# Point mutations in a minibinder against YybR

The target is the putative bacterial HTH-type transcriptional regulator YybR.

Target sequence: MKDQTMYPDCTNHPCPVETTLNILSGKWKGIILYRLLGGKRRFNELKKLIPNVTRRTLTLQLRELERDKVVKRTVYAEVPPRVEYELTTIGISMSPIIRSMYDWGLNYQTEAKL

Starting binder: SQDVKDEQVPILMILVPELGYDTAKISDASLDAEVKRIYEAGATLDQMREMAKGFIARVKKARGQ

In silico complex, binder last:
Amino acid sequence: MKDQTMYPDCTNHPCPVETTLNILSGKWKGIILYRLLGGKRRFNELKKLIPNVTRRTLTLQLRELERDKVVKRTVYAEVPPRVEYELTTIGISMSPIIRSMYDWGLNYQTEAKL
Amino acid sequence: SQDVKDEQVPILMILVPELGYDTAKISDASLDAEVKRIYEAGATLDQMREMAKGFIARVKKARGQ
């Protein structure tokens, strides 16, 4: 019980760490959430901020983030229609995680890069 | 503009599953061609939905479905 008090047992599926990892799964989702920390973005604005992502991949990743309730999509019925994406309240609460990932990654790039 | 055409991709990819088809069965080339048609038509969201039905039918025919 002492070990489980400091490092609570994760045998109940899903483990809370696993839940977070599943939301951030793959290369693109952490990067997408990072860029949305800067505010609401039109699709093509977001694509320009994420080098090498395809339109298809970005669309599918955003749909998964929407399914997980961390991103919301708004379709504006103007002509031609446009779509915007932004973090939900839940998505915003992930900000410390995303910022920590950025900071750790930057330090790794600087210190471990030879 | 290409930026405005690119923004039609996620909208079309929302409509396709709503109409019962799998976006994984649509090539990027077919998607781009339909997005161009939608953009050039000046389509409203409702018109895009109707165009998507015809698009899906053409994709199914091309795949032998």

Every structure here is computed, and every binding outcome is inferred from those structures rather than measured.

## 1. D28S

Predicted affinity following D28S decreases relative to the starting binder. D28, in the binder's second helix, forms a salt bridge with target R56, whereas the shorter, neutral serine hardly reaches it. Losing this charge pair probably explains the decline, and the starting binder remains the running best.

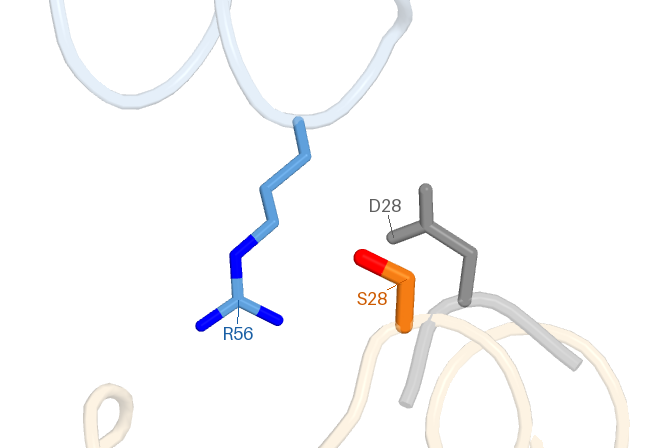
D28S near target R56, with the old side chain in gray, the new one in orange and target residues in blue. In every panel, a dashed line is a polar contact in that particular model; the text counts only contacts that most of the models share.

## 2. V9F

With V9F, the binder is predicted to bind more strongly. Valine in the first helix rests against target R55 alone, while phenylalanine spans R55 and R56. An aromatic ring suits arginine's flat charged group and aliphatic stem, which may outweigh the contacts that binder P10 and M13 give up. V9F is carried forward.

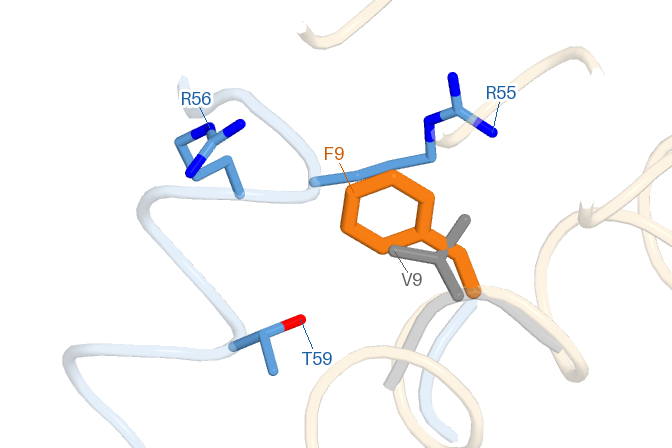
V9F with target R55, R56 and T59.

## 3. P10Y+M13E

Modelled binding after P10Y+M13E moves sharply downward from the running best. In the first helix, tyrosine extends proline's contacts with target F43 and V83 to T59, R73 and Y85. Glutamate gains a salt bridge to target R56 but loses methionine's packing on L60. Binder E7 and Q8 also lose hydrogen bonds to the target backbone. Crowding or lost nonpolar packing could be responsible, and neither mutation is kept.

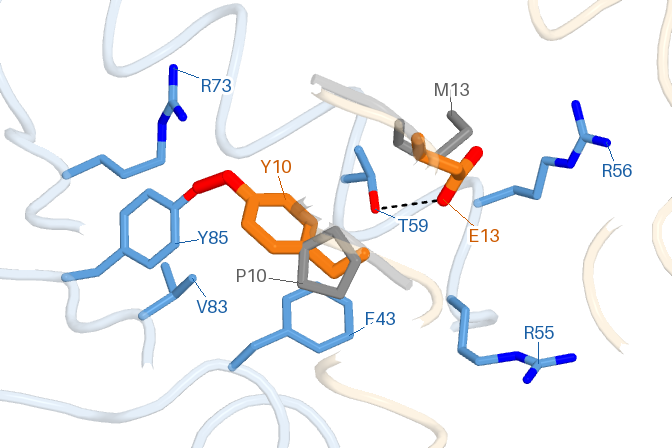
P10Y+M13E with target F43, R56, T59, V83 and Y85.

## 4. T23W+L45V

Predicted affinity after T23W+L45V stands below that of the running best. In a binder loop, tryptophan retains the backbone hydrogen bond to target R56 and adds packing on L60. In the third helix, valine keeps leucine's contact with target P81 but falls short of V75. That gap may be the cost, although the two mutations cannot be separated. Both are dropped.

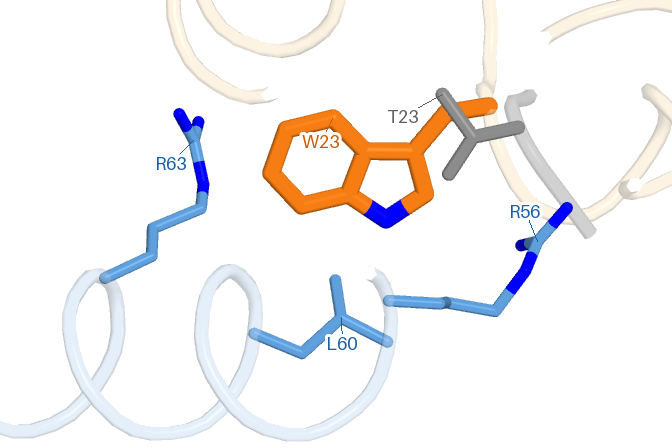
T23W with target R56, L60 and R63.

## 5. Q8Y+F9K

Computed affinity following Q8Y+F9K decreases greatly. Tyrosine trades glutamine's hydrogen bond to the backbone of target P81 for packing on P80 and P81. Lysine abandons target R56 and brings a positive charge close to R55. Repulsion and loss of the ring are plausible causes, but Q8Y may contribute, and the pair is discarded.

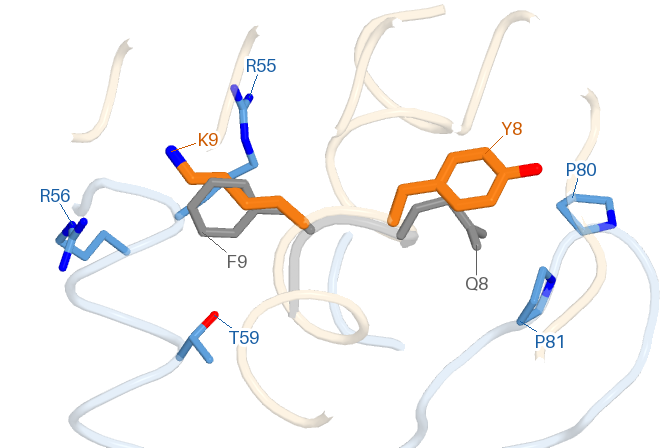
Q8Y+F9K with target R55, R56, P80 and P81.

## 6. E7D+G42K

With E7D+G42K, the binder is expected to bind about as strongly as the running best. In the first helix, aspartate preserves the salt bridge to target R42 and moves its backbone hydrogen-bond partner from N44 to V83. Binder loop position 42 only grazes target V79 as either glycine or lysine. The exchanges appear to balance, and neither mutation is adopted.

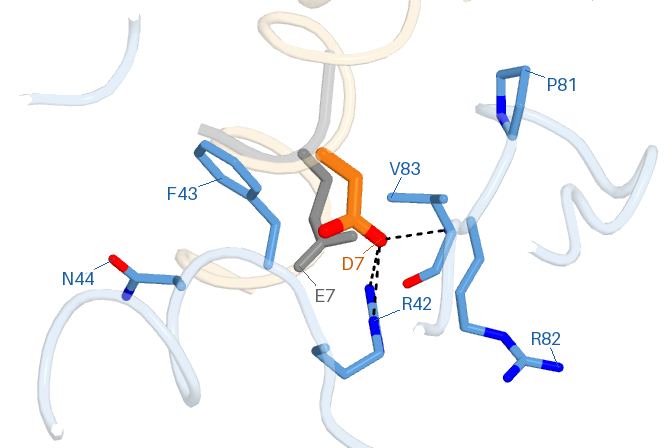
E7D with target R42, N44, R82 and V83.

## 7. V4T

Modelled binding after V4T moves neither up nor down to any clear degree. Near the start of the first helix, both side chains pack on target P80, probably because they share a branched shape and similar size. The binder keeps V4.

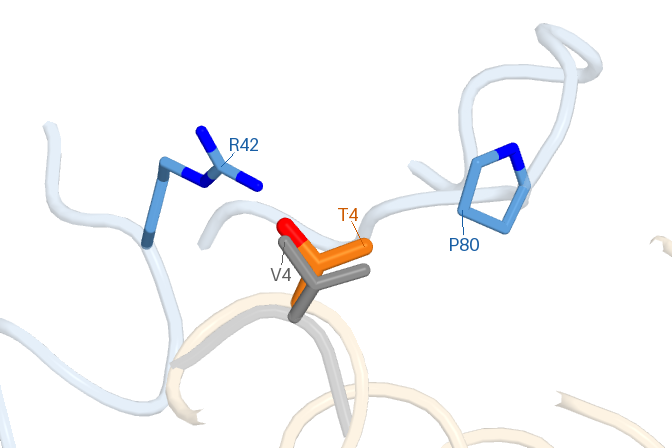
V4T with target R42 and P80.

## 8. D32E

Predicted affinity after D32E stands roughly level with that of the running best. Either acid in the second helix forms a salt bridge with target R55, whose flexible side chain presumably accommodates the extra length. D32 stays.

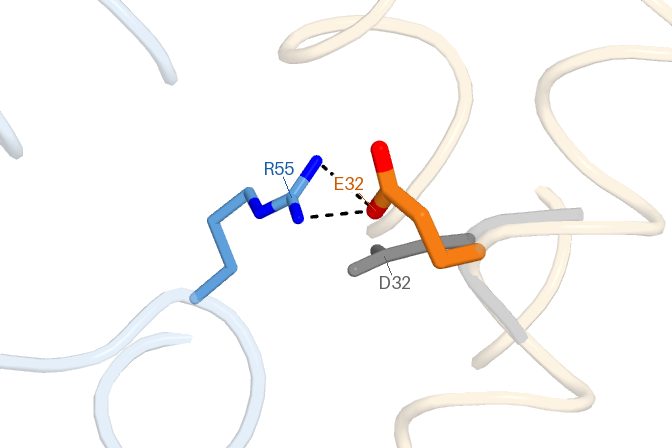
D32E with target R55.

## 9. D3E+M13A

Predicted affinity following D3E+M13A decreases. Glutamate keeps the salt bridge to target K48, but the backbone hydrogen bond from this position to N44 disappears. Alanine is too short to reproduce methionine's packing on target T59 and L60. Lost nonpolar contact is a likely contributor, though it is not tested alone, and neither mutation is retained.

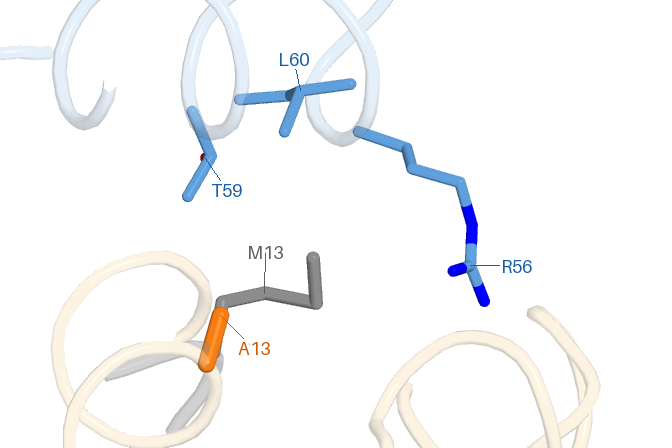
M13A with target R56, T59 and L60.

## 10. E7D

With E7D alone, the binder should bind about as strongly as the running best, according to the prediction. Aspartate again holds target R42 and shifts from N44 toward R82 and V83. Binder D6 gains a hydrogen bond to target N44 while losing its salt bridge to R55. This looks like an even trade, and E7 stays.

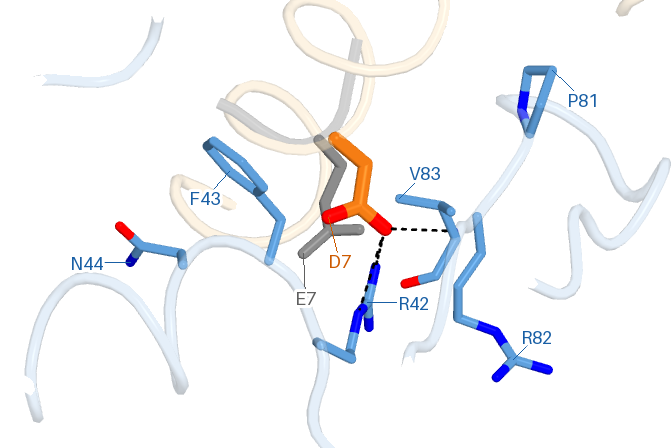
E7D with target R42, N44, R82 and V83.

## 11. F9Q+L45F

Modelled binding after F9Q+L45F moves far downward. The mutations remove the ring against target R55 and R56 and enlarge the side chain facing V75 and P81. The mutant has no reliably predicted binding position, so its contacts cannot explain the result or single out either mutation. Both are discarded.

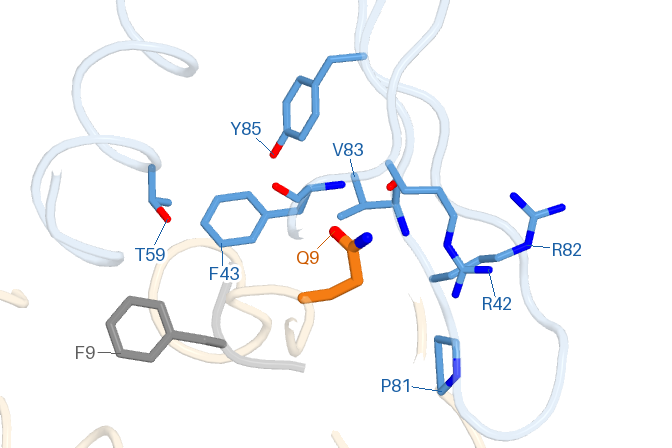
F9Q, laid onto the earlier design's pose, with target F43, T59 and V83 among the residues drawn.

## 12. Q8L

Predicted affinity after Q8L stands above that of the running best. Leucine replaces glutamine's hydrogen bond to the backbone of target P81 with packing on that proline, while binder M48 loses its own contact there. The nonpolar ring seems better served by a medium-sized aliphatic neighbor than by a polar one. Q8L joins V9F in the running best.

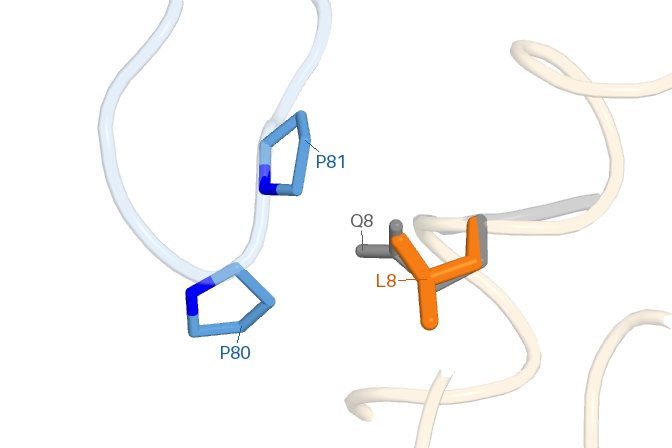
Q8L with target P80 and P81.

## 13. E7D

Predicted affinity following E7D, now alongside L8, is essentially maintained. Aspartate keeps the salt bridge to target R42 and exchanges hydrogen bonds with N44 for one to the V83 backbone. Binder D6 lets go of target R55, while binder I14 gains T59 and R63. Gains and losses again seem to cancel, and the running best is unchanged.

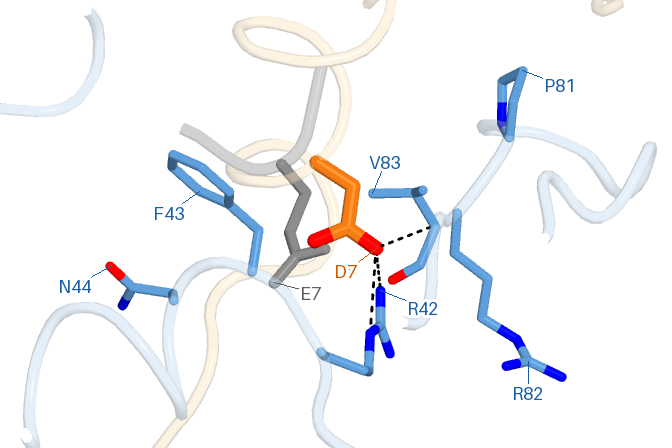
E7D with target R42, N44, R82 and V83.

## 14. E7D+P10A

With E7D+P10A, the binder is predicted to bind more strongly. Alanine touches only target F43, where proline also meets T59 and V83. Aspartate now retains both the R42 salt bridge and the N44 hydrogen bonds, and binder I11 gains target V75.

Because E7D alone makes little difference, the gain points to P10A, possibly in cooperation with D7. Alanine is small and, unlike proline, supplies a backbone amide hydrogen, so the helix may seat more comfortably. Both mutations are carried forward.

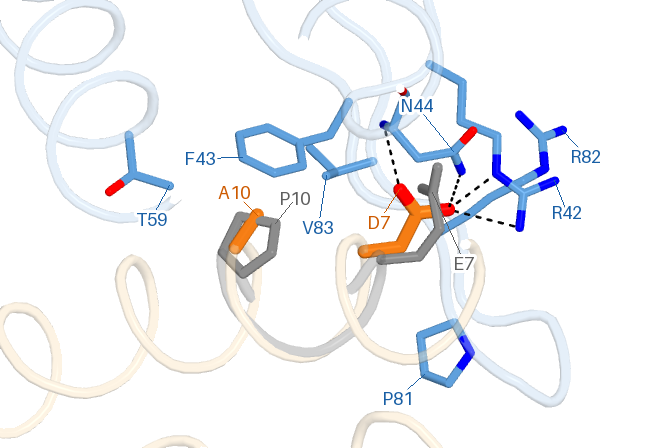
E7D+P10A with target R42, F43, N44, T59 and V83.

## 15. A43L

Modelled binding after A43L shows no clear movement in either direction. This binder loop position only skims target V79 and P81 with either side chain, so the added bulk apparently finds little to pack against. A43 stays.

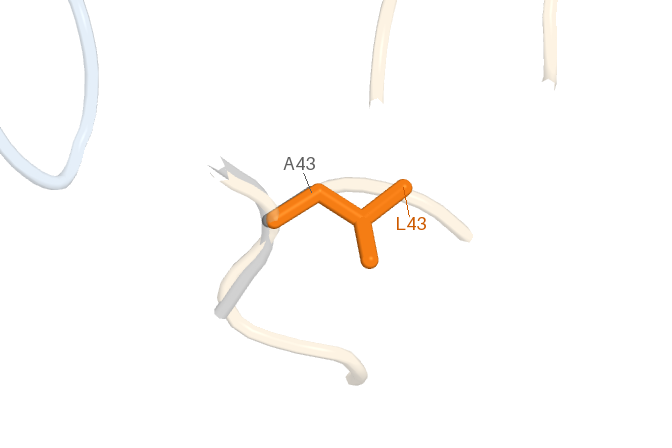
A43L, with no target residue close enough to be drawn.

## 16. D7Q

Predicted affinity after D7Q stands about level with that of the running best. Glutamine gives up the salt bridge to target R42 and the hydrogen bonds to N44, but bonds to the F43 backbone and still packs on N44 and R82. A negative charge therefore appears dispensable here when another polar contact replaces it. D7 is retained.

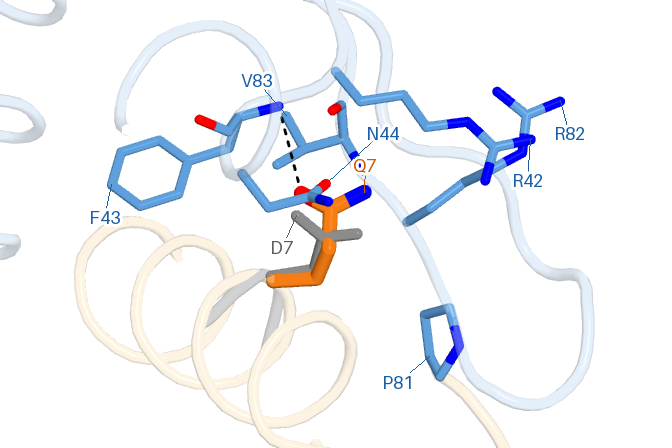
D7Q with target R42, F43, N44 and R82.

## 17. A10I

Predicted affinity following A10I decreases sharply. Isoleucine reaches beyond target F43 to T59, V83 and Y85, yet binder D3 and D7 lose their hydrogen bonds to target N44. A bulky side chain probably wedges the helix out of position, which would also fit the tyrosine mutant. A10 stays.

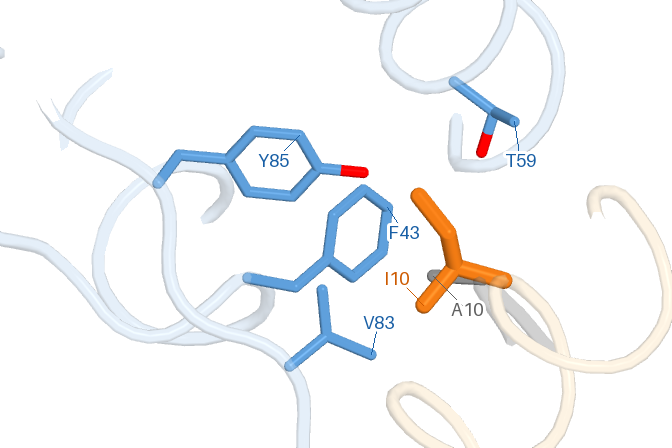
A10I with target F43, T59, V83 and Y85.

## What the predictions favor

The best design combines E7D, Q8L, V9F and P10A. It has a confidently modelled interface and is predicted to bind far better than the starting binder.

Final binder: SQDVKDDLFAILMILVPELGYDTAKISDASLDAEVKRIYEAGATLDQMREMAKGFIARVKKARGQ

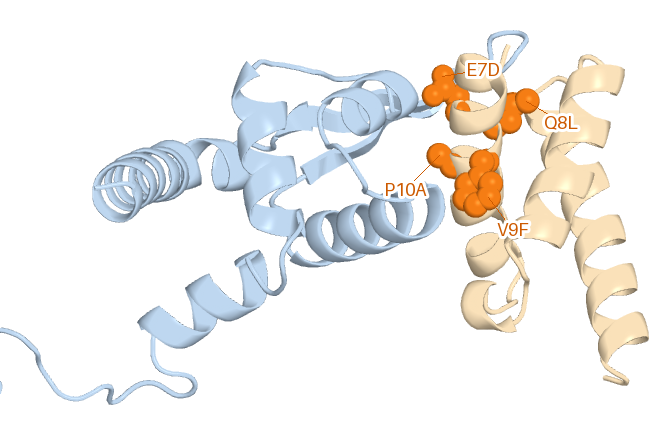
The final complex, with the target in pale blue, the binder in pale orange and side chains that differ from the start as orange spheres.

The binder's first helix carries most of the interface. The predictions favor leucine at position 8 against target P81, an aromatic ring at 9 across target R55 and R56, and a small residue at 10 beside target F43. Binder I11 packs on target V75 and P81 through V83. Binder M13 (on target T59 and L60) and L45 (on target V75, A77 and P81) seem worth preserving, although they are changed only in double mutants.

Acidic side chains complement this basic surface. Binder D28 pairs with target R56, and replacing it with serine lowers predicted affinity. Position 32 accepts either acid opposite target R55, and position 7 tolerates glutamate, aspartate or glutamine. Binder D3, D6 and E18 add salt bridges to target K48, R55 and R73, respectively.

The predictions argue most clearly against bulk at binder position 10, where more contact accompanies weaker modelled binding. With less certainty, they also disfavor a positive or polar replacement for F9 and shorter side chains at 13 and 45.